User: I have two sequences, and I want to learn what makes the binder better against this target.
Target, the phosphate transport accessory protein PhoU from Chromatiaceae: MQLLIEKKREALRTGLLSMADQVATGLHRSLEALRNQDSALCQAIIADDTVINQGRRALEQQTLVVLASHQPAGRDLRLIGATLEIISELERIADHAADVARILLRAPASPLPIEPAKRIGIMGDIALAMFTQVMAVYAENGSADRARAAVARESEVDALEETSIRDVITWLCDQRESSCLLGMQLLWIAHHYERVADRATNIAEQIIYIETGETPELS
Starting binder, a 90-residue minibinder: MKFEKFFKDVDEELFEEFLELIEELFEDEDEFEEFEDLFDSLSDAKKHMFVKMVFSFIKSKGVDIDDEEERKEFLDQLAKIIKIILEFPD
Where does the binder sit?

Reply: It lies mainly across target helices. The middle of the site is largely nonpolar, with the target's I165, I169, L172, C180, M184, L187 and W188. Around it are charged target residues: R92, R166, R195 and R199 are positive, E161, E162 and E194 negative. The binder covers this with its helices 3 and 4. M53, F57, F74, I81, I84 and F88 supply nonpolar contacts, while E69, K80 and E87 form salt bridges with R92, with E161 and E194, and with R166. These structures, and whether each change helps or hurts binding, are computer predictions that no measurement has confirmed.

User: Start near the binder's C-terminus. What happens with F88M?

Reply: F88 is in the loop after helix 4, against the target's I169 and T170. The mutant ranks better than the starting design, so F88M is carried forward. M88 still sits against I169 but no longer touches T170, and the binder's M49 gains contact with the target's C173. Methionine keeps the position nonpolar, which probably suits I169, though the contacts don't show why it should beat phenylalanine.

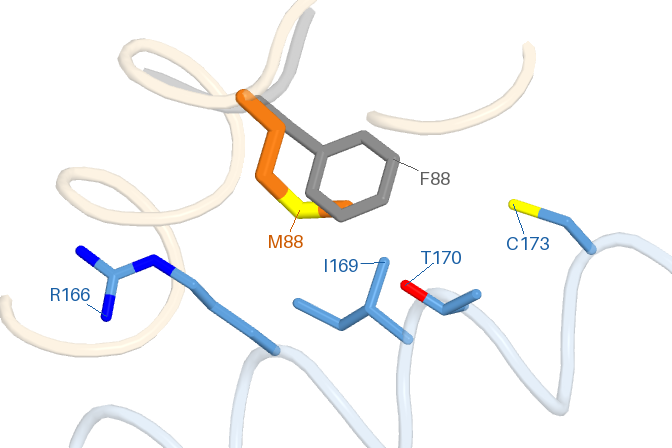
Close-up of F88M, with the old side chain in gray, the new one in orange and the target's R166, I169, T170 and C173 in blue. Here and below, any dashes link polar atoms that lie close in one sampled model; the text goes by what most predictions agree on, which may be fewer bonds.

User: With F88M in place, consider E73D. What was E73 doing?

Reply: E73, in helix 4, rests against the target's H191 and forms a salt bridge with its R195. The mutation is predicted to leave binding about the same, so the running best stays as it is. D73 keeps the H191 contact but loses the salt bridge. Aspartate has the same charge on a shorter side chain, which may be why it falls short of R195.

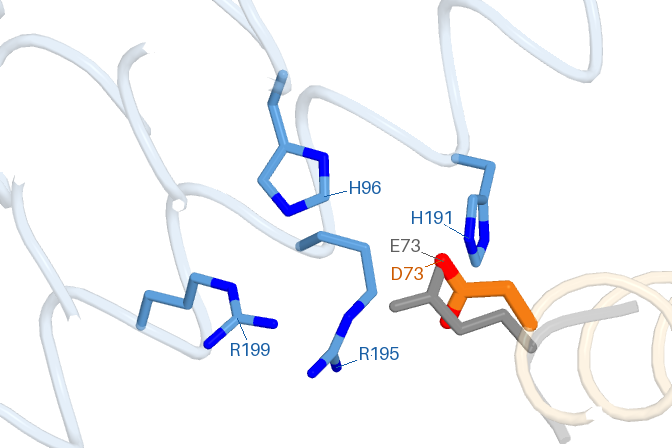
Close-up of E73D with the target's H96, H191, R195 and R199.

User: And one turn further along that helix, Q77L?

Reply: Q77 hydrogen-bonds through its side chain to the backbone of the target's L187 and also touches H191. Replacing it is predicted to boost binding by a large margin, and Q77L joins F88M in the running best. L77 now sits against M184, L187 and W188, a nonpolar group that likely favors leucine over a polar side chain. The whole binder also shifts. Its M1 and F3 gain contacts around the target's I169 and C173, while K52 and S60 lose hydrogen bonds, so the gain can't be pinned on L77's own contacts alone.

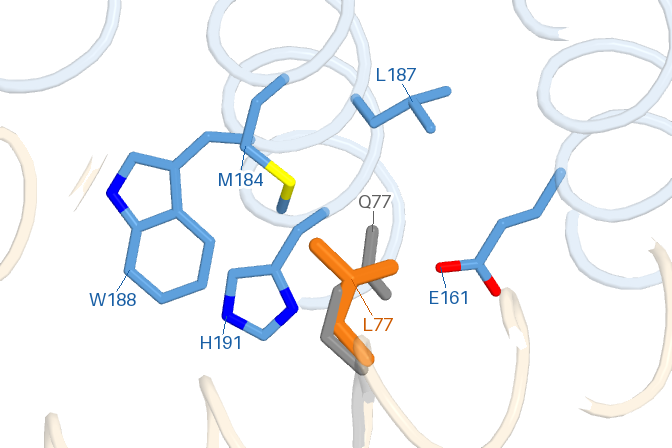
Close-up of Q77L with the target's E161, M184, L187, W188 and H191.

User: Now F74H, in the same helix. What does F74 touch?

Reply: It sits against the target's W188. The mutant ranks far worse than the running best and is dropped. H74 still touches W188, and S60 even regains its hydrogen bond to that residue, but M1 and F3 lose their contacts with I169 and C173. Histidine is more polar than phenylalanine, which may suit the face of W188 less well.

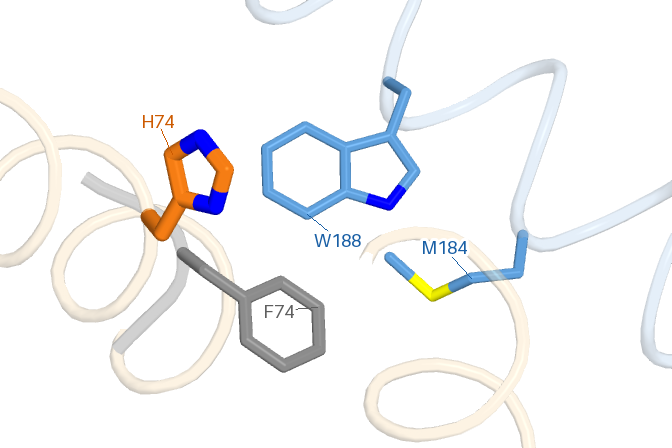
Close-up of F74H with the target's M184 and W188.

User: What about trimming a side chain with I84V?

Reply: I84, near the end of helix 4, touches the target's E162, I165 and R166. The mutation is computed to be neither favorable nor unfavorable, and the running best keeps isoleucine. V84 holds on to I165 and R166 but lets go of E162. Valine is only slightly smaller and just as nonpolar, which fits so small an effect.

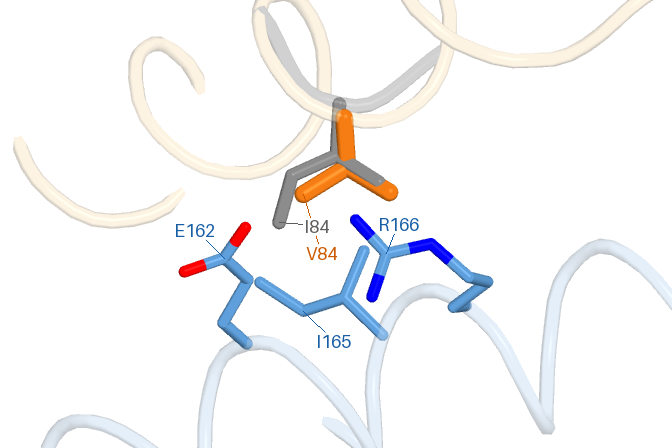
Close-up of I84V with the target's E162, I165 and R166.

User: Can a residue away from the interface matter? Take D9F.

Reply: D9 is in a binder loop and has no steady contact with the target. The complex is predicted to be about as stable as before, so D9 stays. F9 doesn't reach the target either. The binder's K5 picks up contacts with C173, including a hydrogen bond to its backbone, yet the ranking doesn't move. A side chain that touches nothing on the target has little direct way to help.

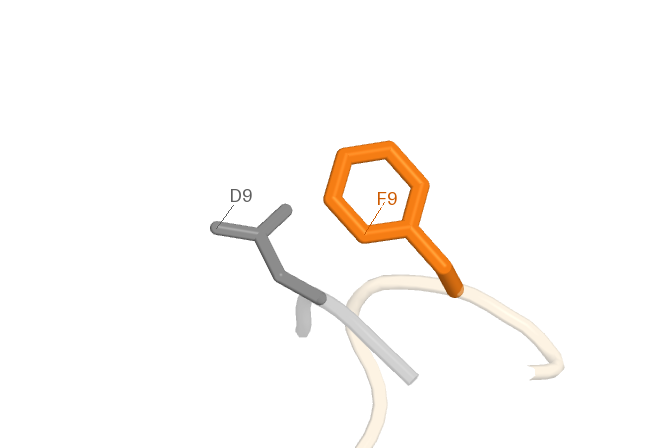
Close-up of D9F, where no target residue is close enough to be drawn.

User: Back to helix 4: E70T?

Reply: E70 lies against the target's W188. Swapping it for threonine is predicted neither to strengthen nor to weaken binding noticeably, and E70 is kept. T70 touches W188 too. The negative charge seems to matter little here, perhaps because E70 has no salt bridge to lose.

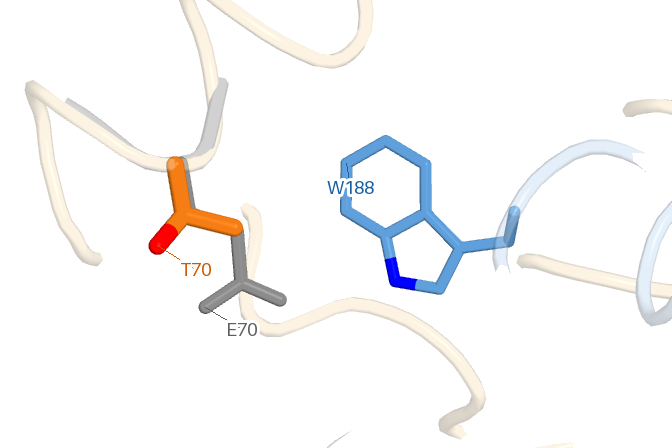
Close-up of E70T with the target's W188.

User: F74 comes up again, this time as F74N. It still starts from the contact with W188, right?

Reply: Yes, F74 rests on the target's W188 in the running best. The mutation is predicted to diminish binding, though less severely than F74H, and it is not kept. N74 touches W188 and adds a hydrogen bond to the target's H191. M1 and F3 again lose their contacts, and E70 comes near the target's D99, which has the same charge. As with histidine, a polar side chain is probably a poor match for W188; the contacts don't explain why histidine fares worse than asparagine.

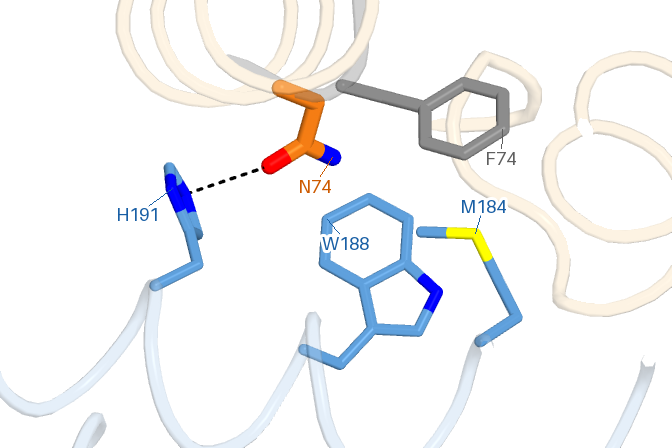
Close-up of F74N with the target's M184, W188 and H191.

User: At the other end of the binder, how about F6Y?

Reply: F6 is in an N-terminal loop, touching the target's L172, Q175, R176, E177 and C180. The mutant ranks level with the running best, which keeps F6. Y6 touches only E177 but gains a side-chain hydrogen bond to the backbone of L172. That new bond may offset the lost packing.

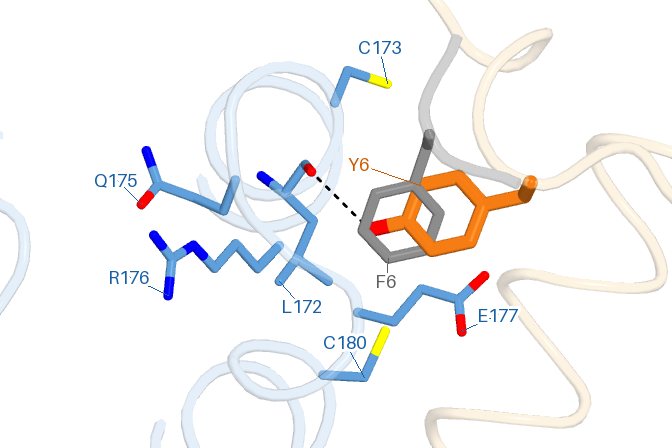
Close-up of F6Y with the target's L172, C173, Q175, R176, E177 and C180.

User: Then what if the side chain goes altogether, as in F6G?

Reply: That removes the ring that reaches those same five target residues. Even so, binding is predicted to stay about the same, and F6 remains. G6 makes only faint contact with C173 and E177, and E73 no longer packs against R195. Together with F6Y, this suggests that the broad contact made by F6 adds little to the prediction, and the contacts don't say why.

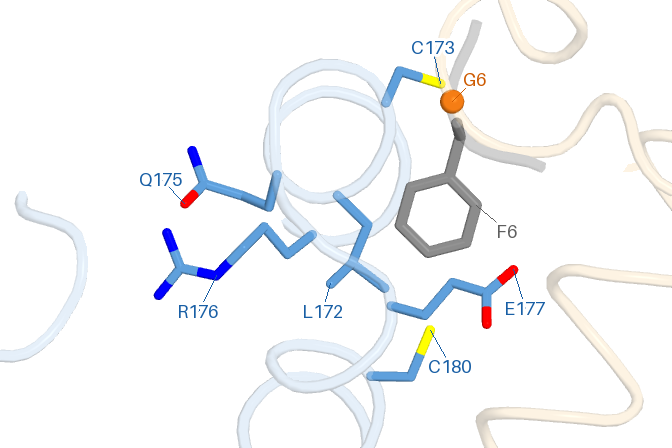
Close-up of F6G with the target's L172, C173, Q175, R176, E177 and C180.

User: E73D was tried before Q77L shifted the binder. What does it do now?

Reply: In the shifted pose, E73 hydrogen-bonds to the target's H191, packs against H191 and R195, and keeps its salt bridge with R195. The mutation again makes no clear difference, so glutamate stays. This time D73 does hold the salt bridge with R195. It also touches W188, and its backbone hydrogen-bonds to H191. Keeping the negative charge beside R195 is a likely reason for the even result.

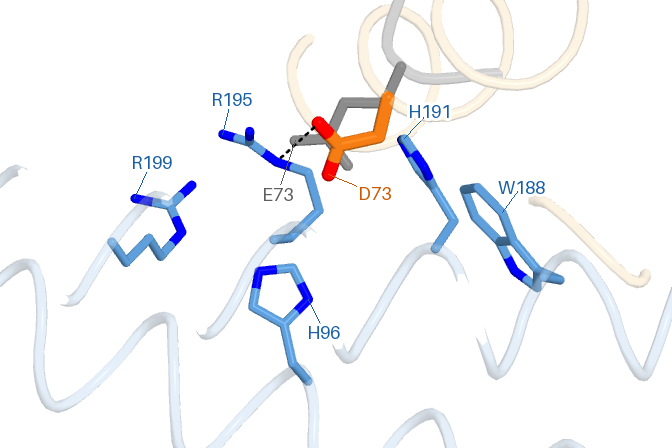
Close-up of E73D in the shifted pose with the target's H96, W188, H191, R195 and R199.

User: E69 also faces arginines. What about E69I?

Reply: E69, early in helix 4, forms salt bridges with the target's R92 and R199. Losing them is computed to be neither favorable nor unfavorable, and E69 is retained. I69 only grazes R92. Perhaps these salt bridges lie open to water, which would weaken them, but the contacts can't settle that.

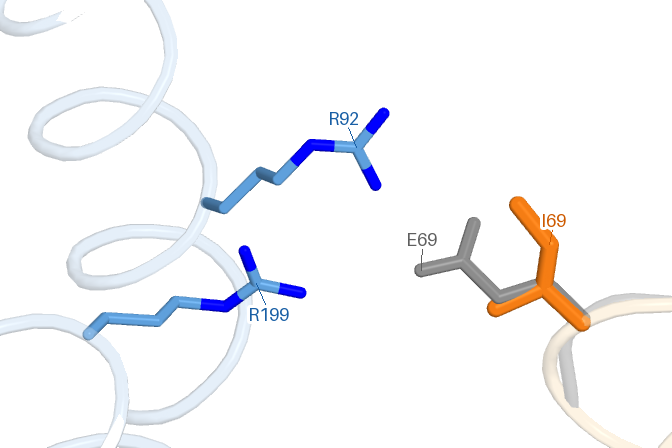
Close-up of E69I with the target's R92 and R199.

User: And a larger ring at position 74, F74W?

Reply: F74 has its usual partner, the target's W188. The mutant ranks about equal to the running best, and phenylalanine stays. W74 touches both M184 and W188, while V63 loses W188 and E73 loses its packing on R195. Tryptophan is still large and aromatic, which probably explains why it is tolerated where histidine and asparagine are not.

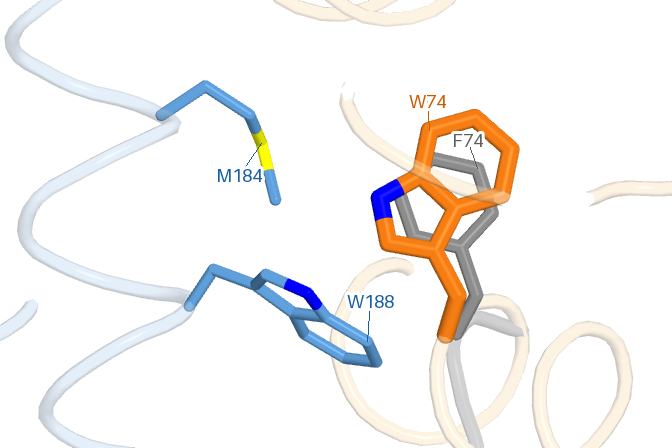
Close-up of F74W with the target's M184 and W188.

User: Does E69D, which keeps the charge, tell us more about position 69?

Reply: It starts from the same salt bridges with the target's R92 and R199. The complex is predicted to be neither stabilized nor destabilized to any clear degree, and E69 stays. D69 has no steady contact with the target, probably because its side chain is shorter. As with isoleucine, both salt bridges go and the prediction hardly changes.

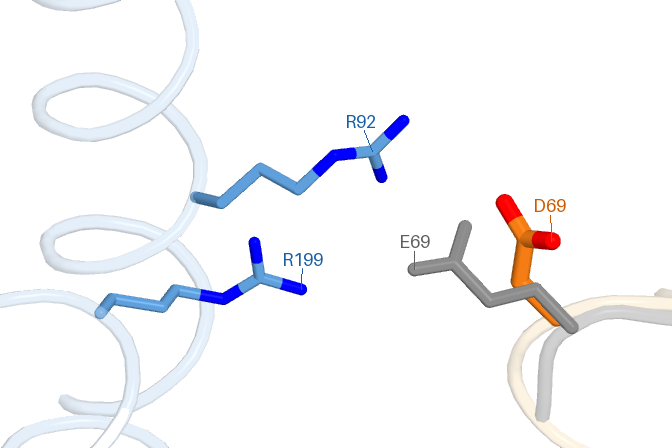
Close-up of E69D with the target's R92 and R199.

User: What about M53L, over in helix 3?

Reply: M53 reaches the target's I169, L172, C180 and M184. The mutation is predicted to have no clear effect on binding, so methionine is kept. L53 touches C180 and M184 but not I169 or L172. Both side chains are nonpolar, which may be what counts most here.

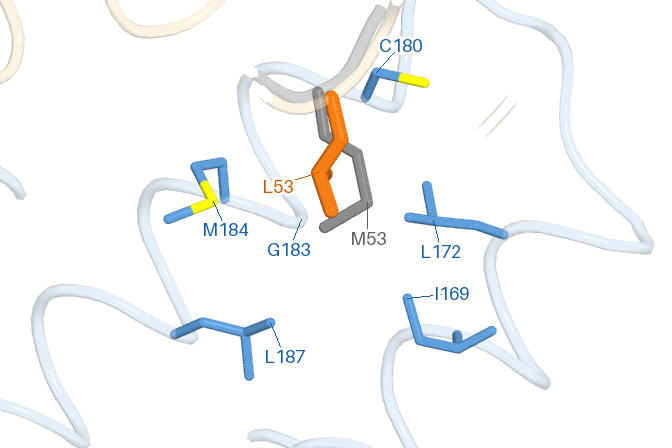
Close-up of M53L with the target's I169, L172, C180, G183, M184 and L187.

User: So which design comes out on top?

Reply: The starting design with F88M and Q77L, which ranks far better than the start. Most of that gain came with Q77L.
Final binder: MKFEKFFKDVDEELFEEFLELIEELFEDEDEFEEFEDLFDSLSDAKKHMFVKMVFSFIKSKGVDIDDEEERKEFLDLLAKIIKIILEMPD

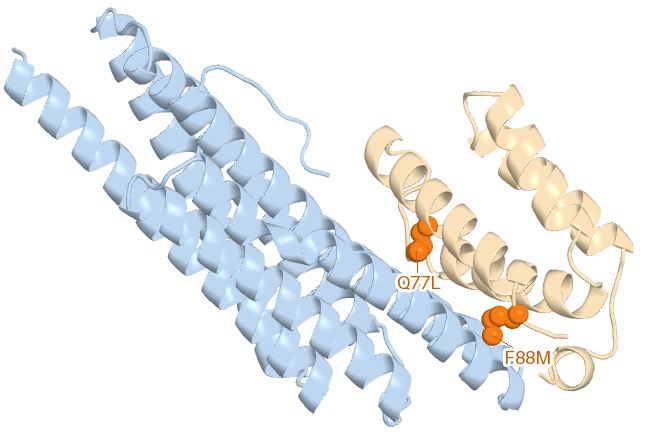
The whole final complex, with the target in pale blue, the binder in pale orange and the side chains changed from the start, M88 and L77, as orange spheres.

User: What does this target want from a binder, then?

Reply: Above all, the predictions favor a nonpolar surface over the target's M184, L187 and W188. Position 77 calls for a nonpolar side chain: leucine is strongly preferred to glutamine, although the shift in pose shares in that result. Position 74 needs a large aromatic one. Phenylalanine and tryptophan rank alike, while histidine and asparagine are the changes to avoid, even though asparagine gains a hydrogen bond.

Around I169, position 88 favors methionine over phenylalanine, for reasons the contacts leave open. Positions 53 and 84 accept a swap between similar nonpolar side chains; nothing polar was tried at either.

The charged rim is more forgiving. At 73, glutamate and aspartate both suit the neighborhood of R195, but no uncharged residue was tested. At 69, the salt bridges with R92 and R199 can go at little predicted cost, and at 70 threonine does as well as glutamate. K80 and E87 pair with the target's E161 and R166 in the final design, but neither was varied, so their worth is unknown.

Position 6 tolerates even glycine, and position 9 doesn't touch the target. The general lesson is that the number of contacts a residue makes is a poor guide to how much it matters. Whether any of these designs really binds remains unknown.